# Nanobody mutations against a TusA family sulfurtransferase

The binder, a nanobody, covered an exposed strand edge of a TusA family sulfurtransferase, the charged sheet face beside it and part of a neighbouring helix. All structures and outcomes here are model predictions, plausible but untested by experiment.

Target sequence: MGEAGEGHGITHRLDVLGFNCPVPVAKTREALEELANGNVLEVLADDPETLQDMPLLIGRGPHALLEVNKEEGEIRFVIEVKA

Starting nanobody: QVQLVESGGGLVQPGGSLRLSCAASGSSFSLNLYGWYRQAPGKQRELVAHITSNGYTRYADSVKGRFTISRDNAKNTVYLQMNSLKPEDTAVYYCNEERLGPGLSPGLYKIVGNSWGQGTQVTVSS

Predicted structure:
């Protein structure tokens, strides 16, 4: 369970609502390349395939997947950038 | 700094309804993400609902089907319609504004500010 306050200290948001695989994962990879160590990226998606694909992408790399949450068709990923 | 003013709280019987309003006074209302949070005595503040700049909504499991968040960009106001209220909904409800900066790339934004209202009390009791 994550700490309270304002979530995980999110510093950036990536909006990929309305996009289907492979676009949400591809855009997330590109965003992570632009961000700095310690930045926290919130990704908002609605393609259910991201529930499988996003953890796989993040698990293969250095970044940490802090939260995955699905509500009313919106899927929220919180990723800490580790360079 | 942006001011957020909540209103519409009060005392209501179980099964009743209330509509909360959050008036925002800053510029760029349509770009920002808004949410309602609540905090009961002795508990952590928790997300109730949020609404993105393009209108997507998200709800806590405990309020799904009973609460509806909406926004009126012309009035710079965010609403929370609360139906079928239960005693466990008793809390202070806070409006939150998350301000987004100019896009860094398509869909990618830096969060440049975060503001909270003073809160409005909702009490559900027979």
């Amino acid at each position: 369970m994550g700490e309270a306050g304002e979530g995980h200290g999110i510093t950036h948001r990536l909006d990929v609502l309305g996009f289907n695989c492979p676009v949400p994962v591809a855009k997330t990879r590109e965003a992570l390349e632009e961000l700095a160590n310690g930045n926290v990226l919130e990704v908002l998606a609605d393609d259910p395939e991201t529930l499988q694909d996003m953890p796989l992408l993040i698990g293969r790399g250095p970044h940490a997947l802090l939260e995955v949450n699905k509500e009313e068709g919106e899927i929220r990923f919180v990723i800490e950038v580790k360079a | 700094q942006v001011q957020l003013v909540e209103s519409g709280g009060g005392l209501v019987q179980p099964g009743g309804s209330l509509r909360l309003s959050c008036a925002a006074s800053g510029s760029s209302f349509s770009l920002n993400l808004y949410g309602w949070y609540r905090q009961a005595p002795g508990k952590q503040r928790e997300l109730v609902a949020h609404i993105t700049s393009n209108g997507y909504t998200r709800y806590a499991d405990s309020v799904k089907g009973r609460f509806t968040i909406s926004r009126d960009n012309a009035k710079n106001t965010v609403y929370l319609q609360m139906n079928s209220l239960k005693p466990e909904d008793t809390a202070v409800y806070y409006c939150n504004e998350e301000r987004l900066g100019p896009g860094l790339s398509p869909g990618l934004y830096k969060i440049v500010g975060n503001s909270w209202g003073q809160g409005t009390q909702v009490t559900v009791s027979s």

Numbering is sequential along each chain, not by an antibody scheme. Every mutation was in the nanobody, and each variant was built on and compared with the best so far, called the working design.

## Glu98→Arg

Glu98 in CDR3 formed a salt bridge with target Arg13 and lay near target Glu42. With arginine there, the variant was inferior by the score, and the model could not place it reliably. Replacing an attractive charge pair with a repulsive one was the likely cause.

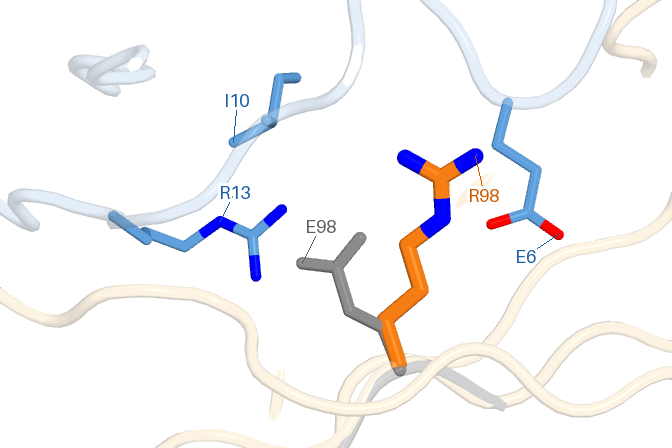
Glu98→Arg overlaid on the earlier pose near target Arg13, with the old side chain gray, the new one orange and target residues blue. Only one of the repeated predictions is pictured each time, with dashes for its possible hydrogen bonds; some don't hold up in repeat predictions, and the text doesn't count them.

## Arg58→Asp

In CDR2, Arg58 hydrogen-bonded to target Asn69 and rested against target Glu71, close to target Arg76. Aspartate proved inferior by the score and left the binding geometry uncertain. A short acid was probably a poor fit among the target's glutamates.

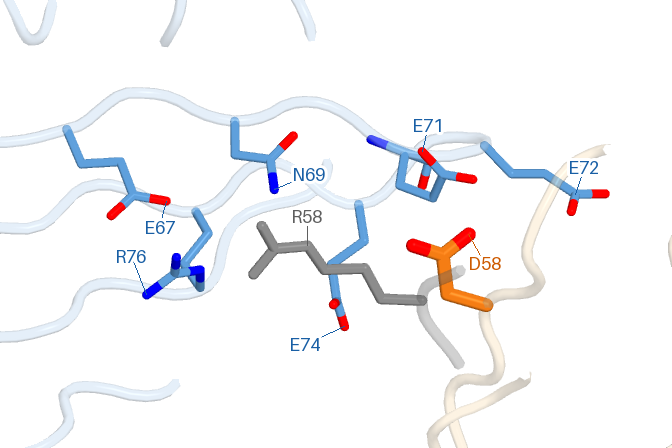
Arg58→Asp with target Asn69, Glu71, Glu74 and Arg76.

## Leu108→Tyr

Leu108 of CDR3 nestled against target Leu14 and Ala31. The tyrosine variant was far inferior, and no dependable pose emerged. This hydrophobic spot between strand and helix may have been too tight for a ring with a polar tip.

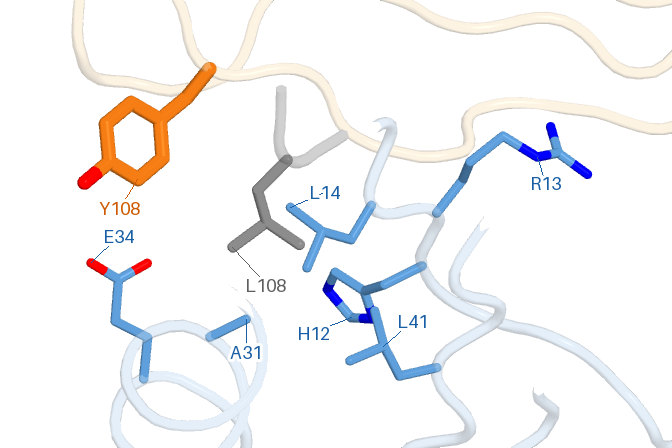
Leu108→Tyr overlaid on the earlier pose, by target Leu14 and Ala31.

## Leu33→Ile

Leu33 in CDR1 leaned on target Arg13. Isoleucine was about equal by the score and was not kept. It made the same contact, so branching seemed to matter little.

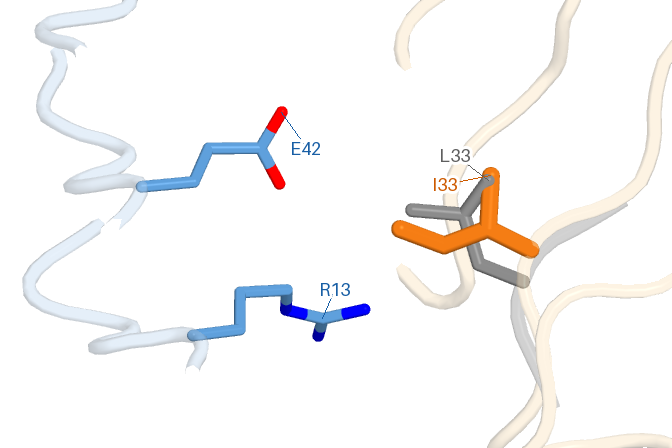
Leu33→Ile beside target Arg13 and Glu42.

## Leu33→Arg

The same leucine, lying against target Arg13, was next changed to arginine. This variant was superior by the score and became the working design. The pose shifted, and Arg33 formed a salt bridge with target Glu42, which apparently outweighed its closeness to target Arg13 and Arg76.

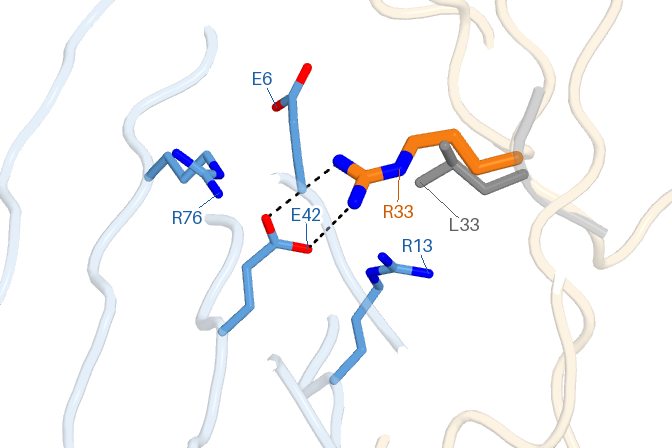
Leu33→Arg among target Arg13, Glu42 and Arg76.

## Lys110→His

Lys110 in CDR3 lay against target His12. By the score, histidine was inferior. It still touched His12, and binder Arg58 even gained a salt bridge to target Glu71, so the contacts did not explain the loss.

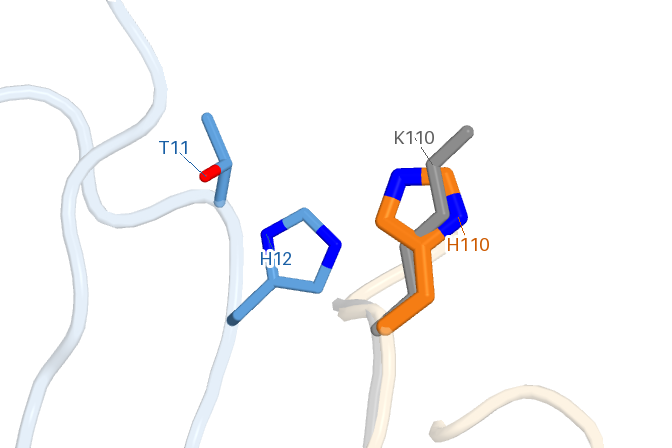
Lys110→His next to target Thr11 and His12.

## Thr52→Asn

Thr52 in CDR2 only grazed target Leu44 and Glu74. Asparagine came out superior and was carried forward. Its amide hydrogen-bonded to Glu74, while binder Arg58 gained a bond to that residue's backbone. The longer side chain probably brought a donor within reach of the acid.

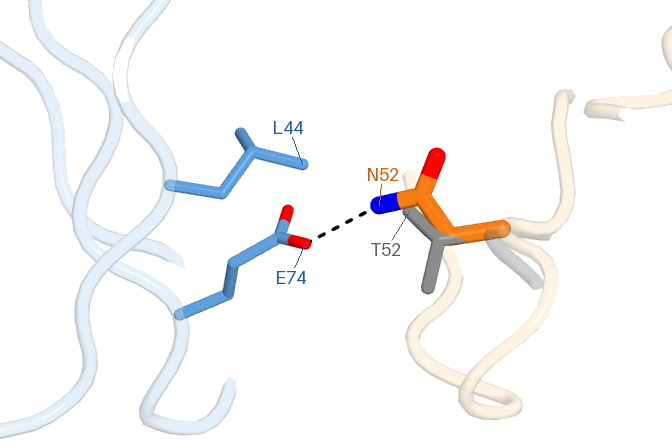
Thr52→Asn with target Leu44 and Glu74.

## Gly107→Leu

Gly107 in CDR3 made a backbone hydrogen bond with target Asp15. The leucine variant was inferior by the score. It kept that bond and added packing on target Phe19, leaving no evident reason for the decline.

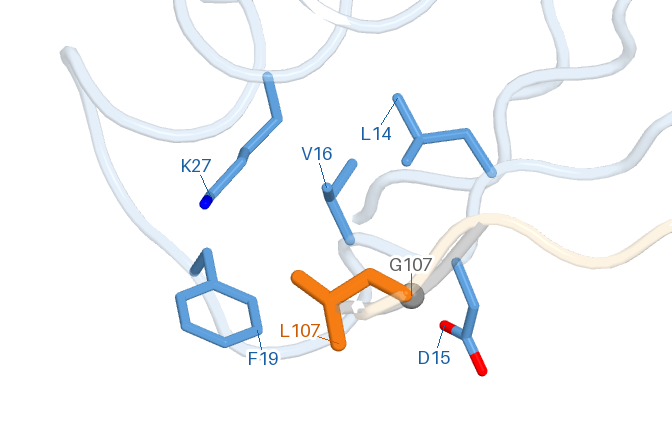
Gly107→Leu near target Asp15, Phe19 and Lys27.

## Arg33→Trp

Arg33 paired with target Glu42, close to target Arg13. Tryptophan gave an inferior variant. The ring lay on target Arg13 and Leu44, and new framework contacts appeared, but the salt bridge went, as did the hydrogen bonds from binder Asn52 and Tyr56. Extra packing seemingly could not replace those polar links.

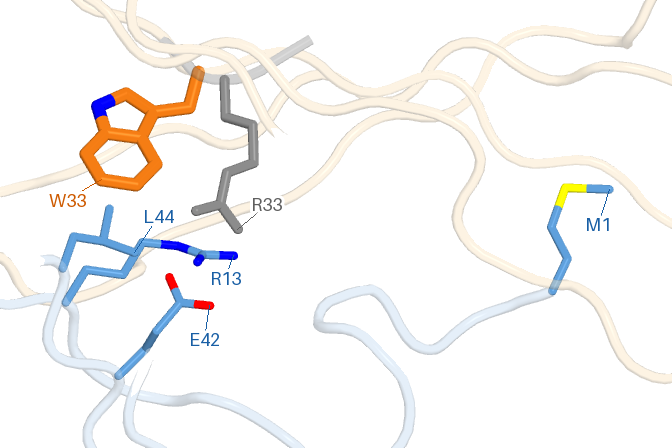
Arg33→Trp with target Arg13, Glu42 and Leu44.

## Ser28→Thr, Arg99→Gln and Gly107→Leu

Ser28 in CDR1 and Arg99 in CDR3 had no lasting target contacts, while Gly107 bonded to the backbone of target Asp15. Together, the mutations were inferior by the score. Thr28 and Gln99 found no partners, and Leu107 again reached target Phe19. The result echoed Gly107→Leu alone, though no mutation could be singled out.

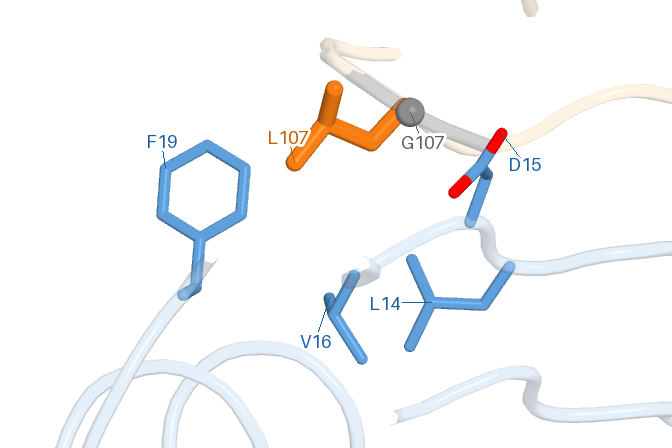
Gly107→Leu in this triple variant, beside target Asp15 and Phe19.

## Tyr59→His, Arg99→Gln and Gly107→Leu

Here the mutations at the contact-free Arg99 and backbone-bonded Gly107 were joined by one at CDR2's Tyr59, which just brushed target Glu71. The variant was level with the working design and was set aside. His59 made a backbone hydrogen bond to Glu71, perhaps offsetting a cost of Leu107, which still touched target Phe19.

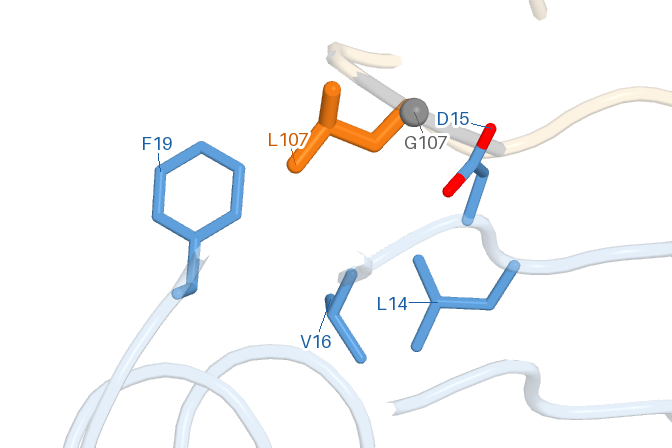
Gly107→Leu in this combination, with target Leu14, Asp15 and Phe19.

## Tyr34→Met, Tyr59→His and Gly107→Leu

Tyr34 in CDR1 had no stable target contact, Tyr59 skimmed target Glu71, and Gly107 bonded to target Asp15. This set was superior by the score, and all three mutations entered the working design. His59 and Leu107 repeated their earlier contacts, and binder Leu47 now rested on target Glu6. Met34 stayed off the interface, so any contribution was presumably indirect. Credit belonged to the combination.

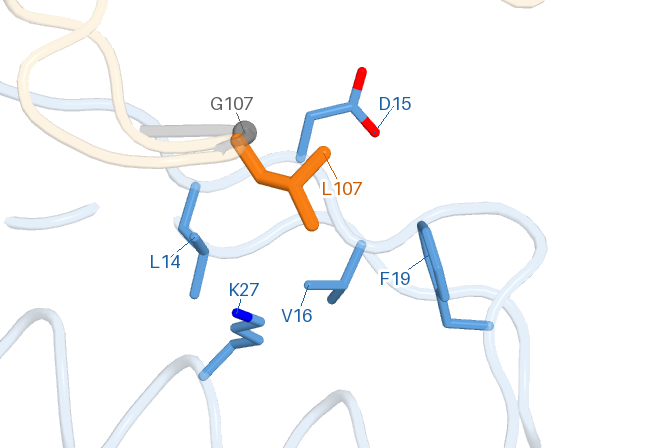
Gly107→Leu in this variant, among target Asp15, Phe19 and Lys27.

## Leu104→Asn, Ile111→Ala and Asn114→Gly

In CDR3, Leu104 lightly touched target His12, Glu34 and Leu35. Ile111 covered target Ile10 and Thr11, with a backbone bond to the latter, and Asn114 bonded to target Gly2's backbone and touched target Ala4. The triple variant was far inferior.

Asn104 only grazed Glu34, Ala111 kept Thr11 but lost Ile10, and Gly114 held nothing. Binder Tyr56 also lost its bond to target Asp46. Weakening several holds at once likely loosened the interface, though each mutation's share was unknown.

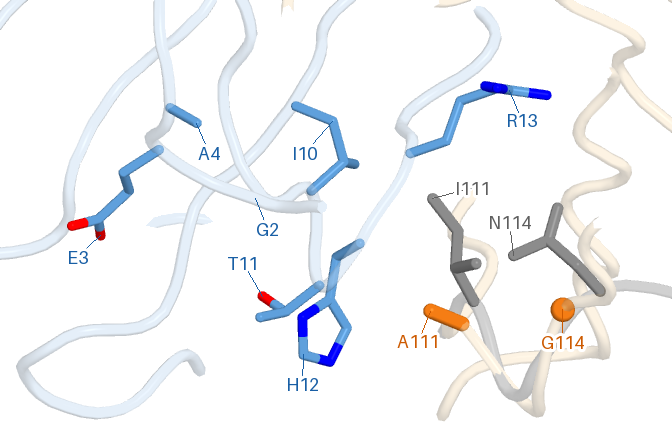
Ile111→Ala and Asn114→Gly with target Gly2, Ala4, Ile10 and Thr11.

## Tyr56→Arg

Tyr56 in CDR2 spread across target Leu17, Asp46, Glu72, Gly73 and Glu74, hydrogen-bonding to Asp46. Arginine was inferior by a wide margin. It retained only Leu17, and binder Asn52 lost its bond to Glu74. Despite the surrounding acids, the site appeared to favor a flat ring and hydroxyl over a positive charge.

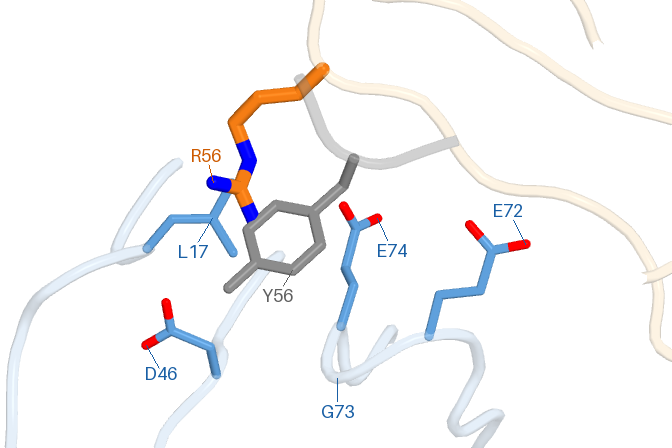
Tyr56→Arg amid target Leu17, Asp46, Glu72 and Glu74.

## Asn52→Asp

Asn52 donated a hydrogen bond to target Glu74. The score rated aspartate inferior. Though nearly identical in shape, it lost the bond and set a negative charge beside Glu74, supporting the idea that this position benefited from a donor.

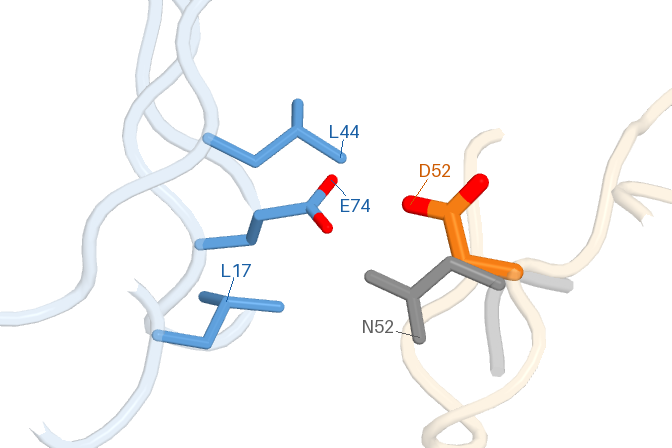
Asn52→Asp beside target Leu44 and Glu74.

## Arg99→Gln

Arg99, which had no regular target partner, was now mutated alone. The variant was neither superior nor inferior and was not adopted. Gln99 also stayed clear of the target, which probably explained the tolerance.

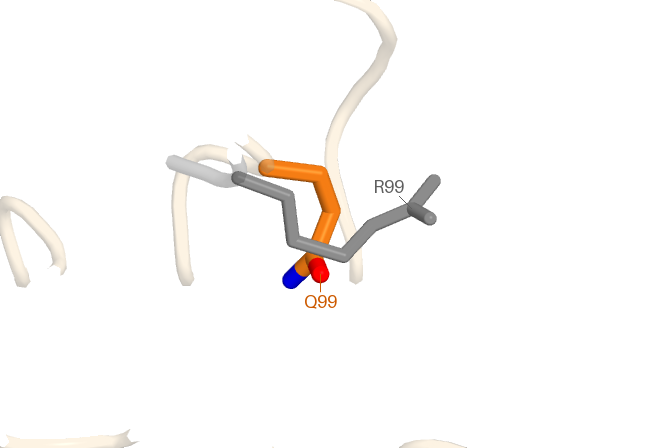
Arg99→Gln, with no target residue near enough to draw.

## Ser30→Gly

Ser30 in CDR1 made no persistent target contact. Glycine left the score essentially unchanged and was not retained. It made no contact either, and binder Leu47 lost its touch on target Glu6 at no apparent cost.

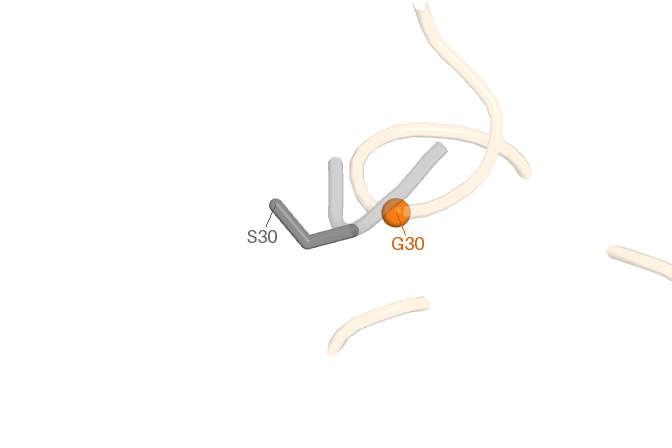
Ser30→Gly, with no target residue close enough to show.

## Thr57→Pro, Leu107→Gly and Lys110→Pro

Thr57 in CDR2 grazed target Glu71 and Glu72, Leu107 contacted target Asp15 and Phe19, and Lys110 lay on target His12. The variant was comparable by the score, so the working design stood. Pro57 settled against Glu72, Gly107 kept only the Asp15 backbone bond, and Pro110 had little contact with His12. Gains and losses may have cancelled, or each may have been small.

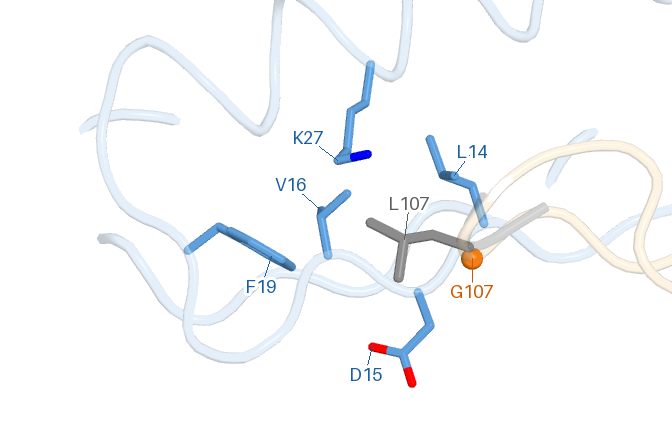
Leu107→Gly near target Asp15, Phe19 and Lys27.

## What the predictions favor on this target

The best design carried Leu33→Arg, Tyr34→Met, Thr52→Asn, Tyr59→His and Gly107→Leu. It was far superior to the starting nanobody by the score, with a confidently modelled interface.

Its sequence: QVQLVESGGGLVQPGGSLRLSCAASGSSFSLNRMGWYRQAPGKQRELVAHINSNGYTRHADSVKGRFTISRDNAKNTVYLQMNSLKPEDTAVYYCNEERLGPGLSPLLYKIVGNSWGQGTQVTVSS

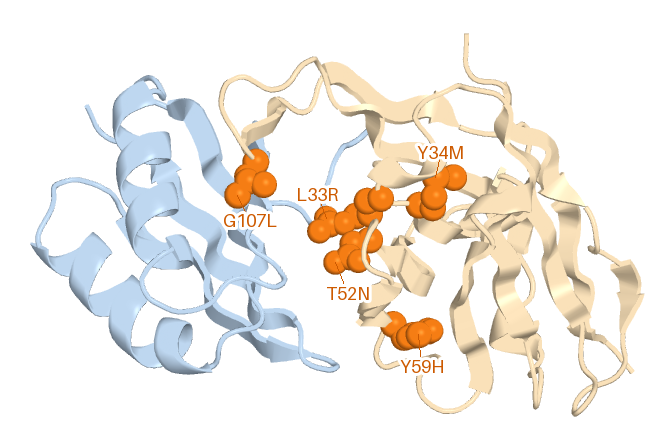
The whole final complex, with the target pale blue, the binder pale orange and side chains differing from the start as orange spheres.

Along the strand edge, the predictions favored a CDR3 pairing its backbone at positions 107, 109 and 111 with target Asp15, Arg13 and Thr11. Binder position 108 suited a moderately sized aliphatic side chain against target Leu14 and Ala31, and lysine beat histidine at 110. Binder Leu104, Ile111 and Asn114 were best kept, although they were tested only together.

On the sheet face, the model favored matching each local partner: an acid at binder position 98 for target Arg13, arginine at 33 for target Glu42, and arginine at 58 for target Glu71 and Glu74. It preferred a neutral donor at 52 for Glu74 and tyrosine at 56 for the patch around target Asp46.

The mutations predicted to be worth avoiding included charge reversals at 58 and 98, an acid at 52, arginine at 56, tyrosine at 108 and tryptophan in place of Arg33. Added contact alone was no guarantee, since Leu107 reached target Phe19 yet featured in a superior variant only alongside Met34 and His59.